A minibinder for a Lactobacillus zeta toxin family protein, round by round

The target is a zeta toxin family protein from Lactobacillus, and the sequence used here may be just one of its domains. Zeta toxins are best known as the toxic half of bacterial toxin-antitoxin systems.

Target sequence: MVEPIFIAIRGNSGIGKTNLAKKLQEYFTCEQCLLLQEDILRREILHVKERPDSPTRELRNFMVNLGLQNYQVTILEGILPKQIYGGMLKEFYQRIGKNAYFYCLDVPFEQTVQNNRQKDNPFAQTTLKKWWLENDFLTGIECKITSTSLKQCVKEVVTNIK

The site combines helices and loops. It has greasy surface in F123, W131, I84 and L133, and positive charge in R42, R43, K49, R51 and K130. Two acidic residues, D39 and E50, sit among them. The binder is a 67-residue minibinder, mostly helical, with two short strands.

Starting binder sequence: MILYLDDILDFLKKHGTDEEAYEFINSEEFLEFFDKSGYPPYAELSPEQEEKFYKELLERFEEFKRQ

The predicted pose of the binder on its target:
């Protein structure tokens, strides 16, 4: 019996979360891996702001459960600030157990500026810095990813899961 | 409501071109506005605070576009 795997990928805006999540989905194959991007669910599907009565919470929980029931790997990717999502993420950790893997990208801000410059519509460094969350780690349940190489980040996640 | 940067950008895009929205959100004028608002990034705003914040944001954005 193969138990499903849950992966959370967190980090500051522009730090490379989406690229890593997409490369992991490629590694596991799109047929075997459901990728859930918090921004897509909230902004592009629901078109809502985050607030206590937002349907985003319900949709996210439904999609995560759907992923765990129908895919070998489910990835939730987003900024997911600890002050807002910490309780939800700890509930997932406790409920899913040994097959839940939490990662936060922890690279220097300067790397984020460099990554952002490659986007079609980059944010200015000062705007990125304003929204930069220092030390937003889920202590005790989360692994830090510090590599600046996407290939190495994928390898680290895959190795840690096995 | 939680103050996300991308939600602010989405709002600006509804009230101007994409170019105008990016120019403003990357400007010193936006950063000064945001600093004076007193809210930190990711602050949780009440409905009344939300309405006031976006009303003032729109006023500042419209002023910026006329320069």
């Amino acid at each position: 019996m193969v138990e499903p795997i849950f992966i959370a990928i967190r980090g500051n805006s522009g730090i490379g979360k989406t690229n890593l999540a997409k490369k992991l989905q490629e590694y596991f194959t799109c047929e075997q891996c459901l990728l859930l991007q918090e921004d897509i669910l909230r902004r592009e599907i629901l078109h809502v702001k985050e607030r206590p009565d937002s349907p985003t919470r319900e949709l996210r929980n439904f999609m995560v459960n759907l992923g765990l029931q129908n895919y070998q790997v489910t990835i939730l990717e987003g900024i997911l600030p600890k002050q807002i999502y910490g309780g939800m993420l700890k509930e997932f950790y406790q409920r899913i157990g040994k097959n839940a893997y939490f990662y936060c990208l922890d690279v220097p801000f300067e790397q984020t500026v460099q990554n952002n410059r490659q986007k079609d519509n980059p944010f200015a460094q000062t705007t990125l810095k304003k929204w930069w969350l220092e030390n937003d780690f889920l202590t005790g349940i989360e692994c830090k990813i510090t590599s600046t190489s996407l290939k190495q980040c994928v390898k680290e996640v895959v190795t840690n899961i096995k | 409501m939680i103050l996300y940067l991308d939600d602010i950008l989405d709002f600006l895009k509804k009230h101007g071109t994409d170019e105008e929205a990016y120019e403003f959100i990357n400007s010193e004028e936006f950063l000064e506005f945001f600093d004076k608002s007193g809210y930190p990034p990711y602050a949780e705003l009440s409905p009344e605070q939300e309405e006031k914040f976006y009303k003032e944001l729109l006023e500042r954005f419209e002023e910026f576009k006329r320069q």

Everything here is computed, structures and outcomes alike: binding is judged by how a model rates the interface, and nothing has been measured. Each round changes the baseline, meaning the best design so far, and a mutation is carried forward only if the prediction improves.

Q: On the binder's first strand, L3 makes a backbone hydrogen bond to target W131. On helix 1, I8 packs against W131. On helix 2, the N26 side chain hydrogen-bonds to the backbone of target P122 and A124. Does predicted binding survive L3Q + I8F + N26E intact?

A: No, it weakens badly in the prediction, and the baseline stays. The model no longer places the binder with confidence, so there are no new contacts to read. N26E puts a negative charge where a neutral side chain fitted, which may hurt, but three mutations arrived together and none can be singled out.

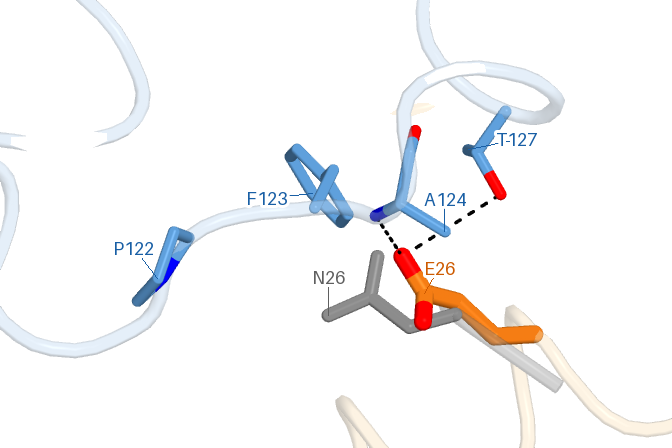
Close-up of N26E, with the old side chain in gray, the new one in orange, and target residues P122, F123, A124 and T127 in blue. Throughout, dashed lines are the polar contacts of just the one model drawn; a bond that most other predictions lack is treated as absent in the text.

Q: I2, on strand 1, pairs backbone to backbone with target E50 and packs on E50 and I84. D6, on helix 1, sits by target R43 but also near the like-charged D39. I8 packs on W131. Does I2Y + D6Q + I8Y weaken or strengthen predicted binding to the target?

A: It weakens, and the baseline stays. Y2 keeps the backbone pairing and reaches further, to target R51 and P52, while Q6 and Y8 keep their neighbors. Binder Y4, however, loses its hydrogen bond to target Y85. Extra contact at position 2 evidently doesn't make up for the rest, though the trio can't be untangled.

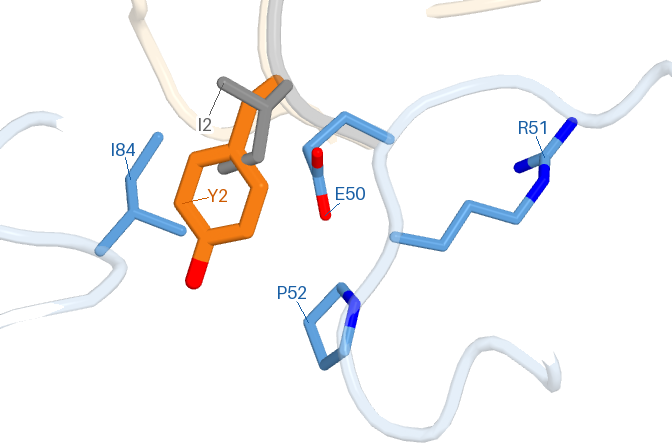
Close-up of I2Y beside target residues E50, R51, P52 and I84.

Q: M1, at the start of strand 1, packs on target K49. F34, on helix 3, and P41, in a loop, both pack on K130 and W131. Had the designers chosen M1Q + F34M + P41L, would the binder be predicted to hold the target more firmly?

A: No, less firmly, so the baseline stays. M34 and L41 both keep W131 but lose K130, with L41 picking up L133 instead. Q1 still touches K49, but Y4 again loses its hydrogen bond to Y85. Giving up the aromatic ring at position 34 may be part of the cost, though the three changes aren't separated.

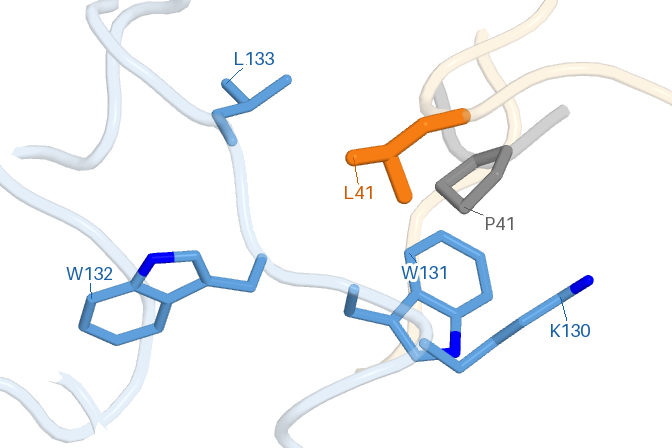
Close-up of P41L beside target residues K130, W131, W132 and L133.

Q: F30, on helix 3, packs on target W131. Good or bad for predicted binding: F30Y?

A: Good, and F30Y joins the baseline. Oddly, Y30 now only grazes W131. Elsewhere, binder Y22 gains packing on target F123, and binder E50 gains a salt bridge with target K49. The mutation came alone, so the credit is its own, but its direct contacts don't explain the gain.

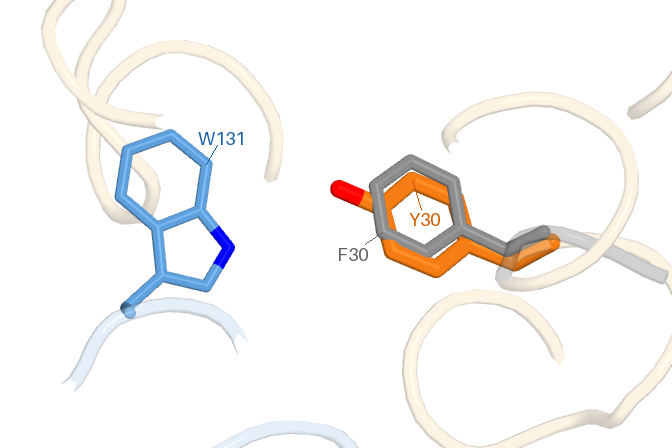
Close-up of F30Y beside target residue W131.

Q: D6 packs on target R43 while its charge sits close to that of target D39. Does predicted binding survive D6M intact?

A: Yes, intact, but with no real gain, so the baseline stays. M6 still packs on R43 and adds F123. Losing a negative charge beside R43 may be offset by easing the clash with D39 and adding greasy contact.

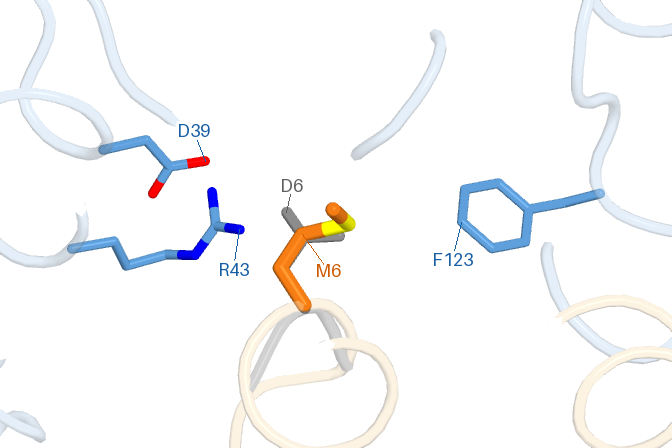
Close-up of D6M beside target residues D39, R43 and F123.

Q: D18, on helix 2, has no lasting contact with the target. Does D18N weaken or strengthen predicted binding?

A: Neither; it's steady, and the baseline stays. N18 just brushes target N121. A change this far out on the rim probably has little to act on.

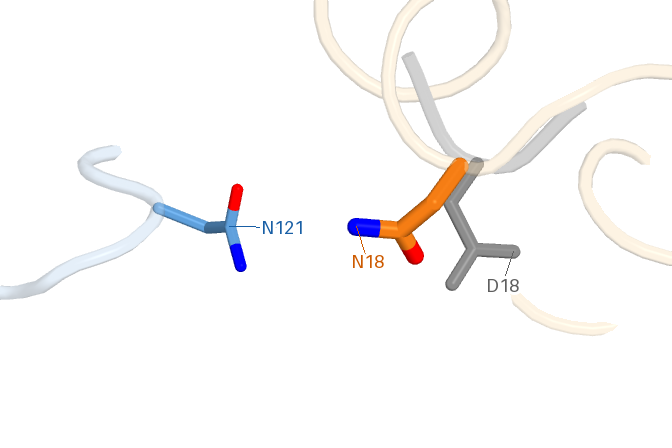
Close-up of D18N beside target residue N121.

Q: Back to I2, with its backbone pairing to target E50 and its packing on E50 and I84. Had the designers chosen I2R, would the binder be predicted to hold on more firmly?

A: No, about as firmly as before, and the baseline stays. R2 keeps every one of those contacts. Binder Y4 and Y42 gain I84, while Y54 loses K49. The shared backbone pairing may be why such a different side chain is tolerated.

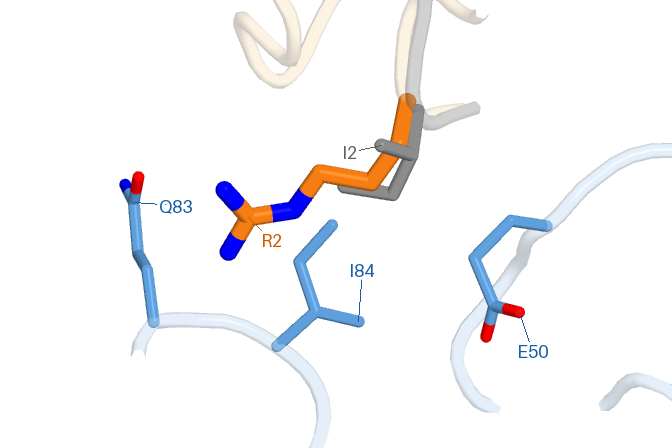
Close-up of I2R beside target residues E50, Q83 and I84.

Q: D35, on helix 3, forms a salt bridge with target K130. Good or bad for predicted binding: D35N?

A: Neither good nor bad, so the baseline stays. N35 swaps the salt bridge for a hydrogen bond to the same lysine. A polar partner seems to be enough here, with or without the charge.

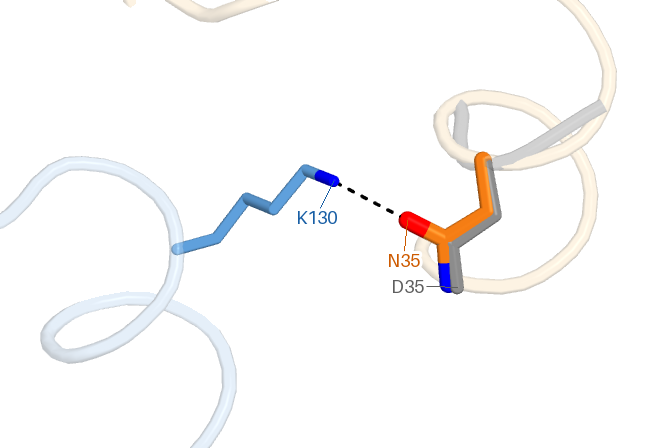
Close-up of D35N beside target residue K130.

Q: Y4, in the loop after strand 1, packs on target E50. D10, on helix 1, forms a salt bridge with R43, and L31, on helix 3, packs on T126. Does predicted binding survive Y4F + D10N + L31I intact?

A: Yes, and it improves, so all three join the baseline. F4 packs on R42, E50 and Y85, and I31 adds K130 to T126. Y30 now hydrogen-bonds to W131. On the other side of the ledger, N10 barely reaches R43 and P41 loses K130. The broader packing may outweigh the lost salt bridge, but the trio shares the credit.

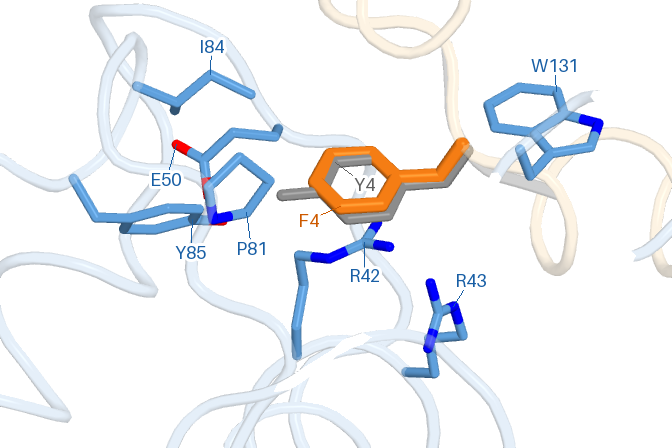
Close-up of Y4F beside target residues R42, R43, E50, P81, I84, Y85 and W131.

Q: I2 is as before, F4 packs on target R42, E50 and Y85, and D7, on helix 1, forms salt bridges with R42 and R43. Does I2R + F4D + D7E weaken or strengthen predicted binding?

A: It weakens badly, and the baseline stays. D4 does gain salt bridges with R42 and R43, but its packing on E50 and Y85 is gone, and E7 keeps only R42. R2 holds its contacts and was neutral alone on the earlier baseline, so suspicion falls on the other two. Trading an aromatic ring for charge may be a poor bargain here.

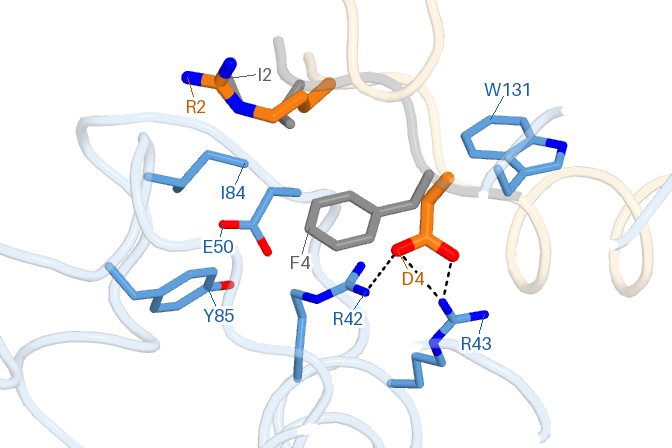
Close-up of F4D and I2R beside target residues R42, R43, E50, I84, Y85 and W131.

Q: The binder's own E50, on helix 4, forms salt bridges with target K49 and R51. Had the designers chosen E50Q, would the binder be predicted to hold on more firmly?

A: No, less firmly, and the baseline stays. Q50 barely touches K49 and loses R51. This mutation came alone, so the inference is fairly clean: two positive neighbors favor a negative charge.

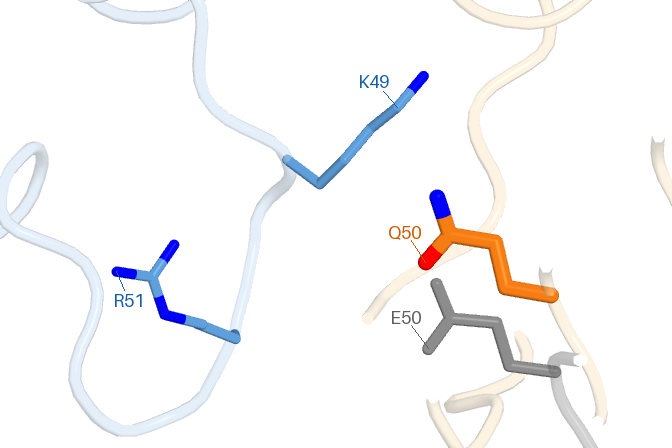
Close-up of E50Q beside target residues K49 and R51.

Q: I2 still pairs with target E50 and packs on I84, now next to F4 instead of Y4. Good or bad for predicted binding: I2R on this newer baseline?

A: Neither good nor bad, just as before, so the baseline stays. R2 keeps the same contacts, and F4 and Y42 both gain I84. Those extras don't register as an improvement, which again suggests the backbone pairing matters more than this side chain.

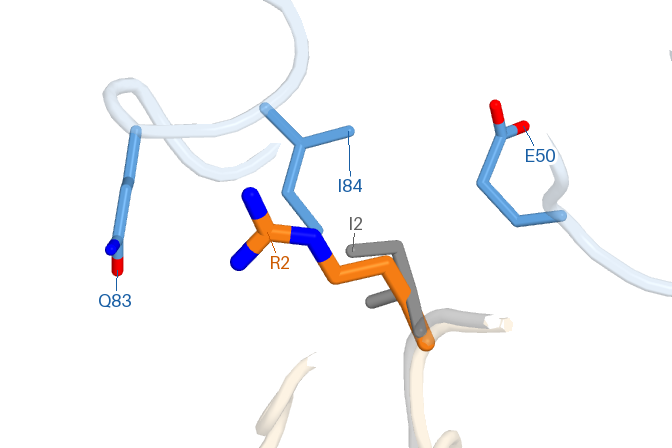
Close-up of I2R on the newer baseline, beside target residues E50, Q83 and I84.

Q: K36, on helix 3, has no lasting contact with the target. Does predicted binding survive K36S intact?

A: Yes, intact, though no better, and the baseline stays. S36 makes no lasting contact either, so there is little at the interface for the mutation to alter.

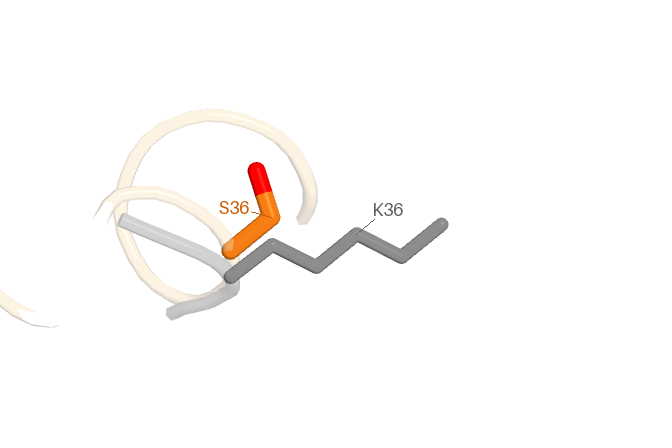
Close-up of K36S, with no target residue close enough to be drawn.

Q: E23, on helix 2, is also clear of the target. Does E23A weaken or strengthen predicted binding?

A: Neither; it's steady, and the baseline stays. A23 touches nothing on the target, so losing the charge at this spot appears to cost nothing.

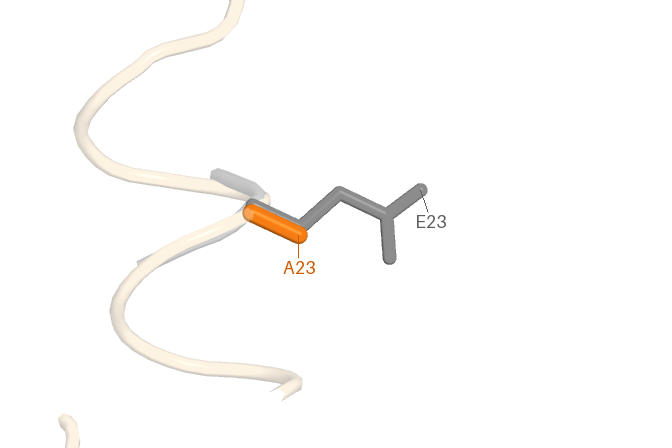
Close-up of E23A, with no target residue close enough to be drawn.

Q: L5, on helix 1, packs on target F123, T127 and W131. D7 bridges R42 and R43, and N26 hydrogen-bonds to the backbone of P122 and A124. Had the designers chosen L5I + D7E + N26Q, would the binder be predicted to hold on more firmly?

A: No, far less firmly, and the baseline stays. The model again loses confidence in where the binder sits, so no new contacts can be read. All three changes are modest and keep the character of the side chain, so shape or length may matter here, but which one does the damage is unknown.

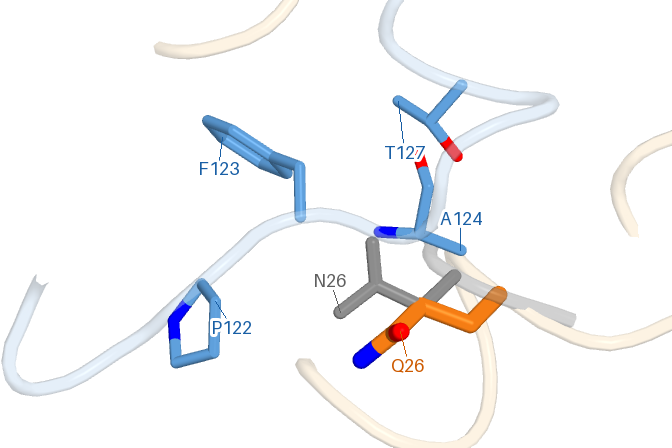
Close-up of N26Q beside target residues P122, F123, A124 and T127.

Q: D18 still has no lasting contact with the target. Good or bad for predicted binding: D18N on the newer baseline?

A: Neither good nor bad, and the baseline stays. N18 makes no lasting contact this time, which fits a position with little say in binding.

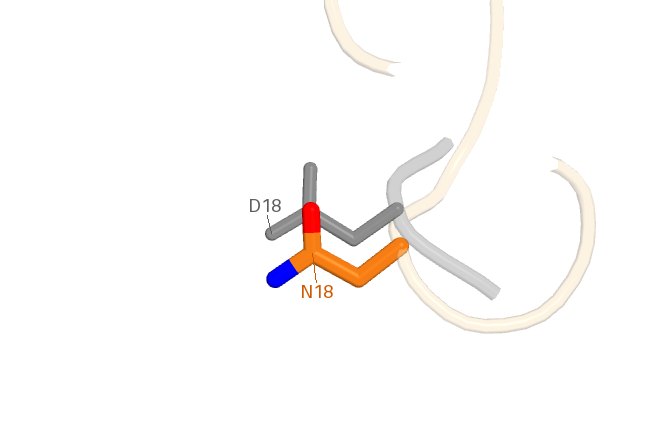
Close-up of D18N on the newer baseline, with no target residue close enough to be drawn.

Q: I2 once more, paired with target E50 and packed on I84. Does predicted binding survive I2V intact?

A: Yes, intact, without improving, so the baseline stays. V2 keeps all of I2's contacts. Binder E44 gains I84 while Y22 loses F123. A smaller greasy side chain seems to serve as well as the original.

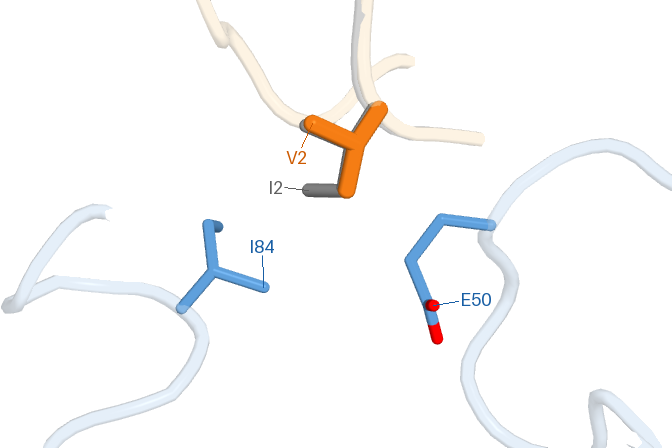
Close-up of I2V beside target residues E50 and I84.

That ends the run. The best design is the start plus F30Y, Y4F, D10N and L31I, and it is predicted to bind far better than the start.

Final binder sequence: MILFLDDILNFLKKHGTDEEAYEFINSEEYIEFFDKSGYPPYAELSPEQEEKFYKELLERFEEFKRQ

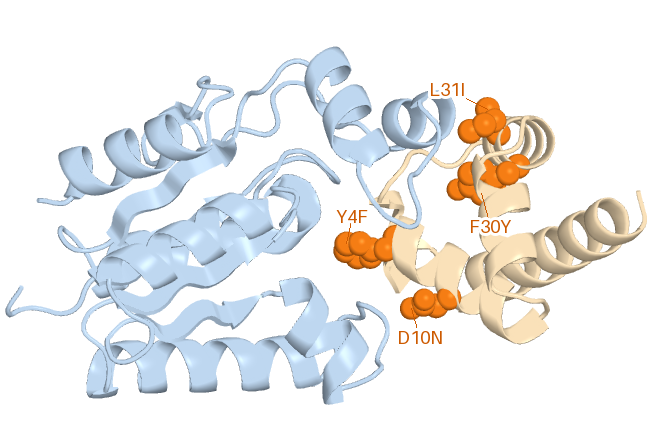
The whole final complex, with the target in pale blue, the binder in pale orange, and the side chains that differ from the start as orange spheres.

So what does this target want from a binder? The clearest predictions come from mutations made alone. They favor tyrosine over phenylalanine at position 30, and glutamate at position 50, where it faces target K49 and R51 and glutamine falls short. Position 2 takes isoleucine, valine or arginine equally well, as long as the backbone pairing with target E50 holds. Position 35 needs only a polar partner for K130, and position 6 accepts aspartate or methionine. Positions 18, 23 and 36 have little influence.

Other lessons rest on combined changes and deserve more caution. The predictions favor an aromatic, greasy side chain at position 4, with aspartate there best avoided. Keeping N26 and D7 looks wise, since every round that changed either one went badly. So does keeping L5 and F34 packed against W131. Salt bridges help at some positions but not all: D10 gave up its charge in a round that improved. The broad advice is to cover F123 and W131 with greasy side chains, answer K49 and R51 with negative charge, and avoid trading packing for charge at position 4.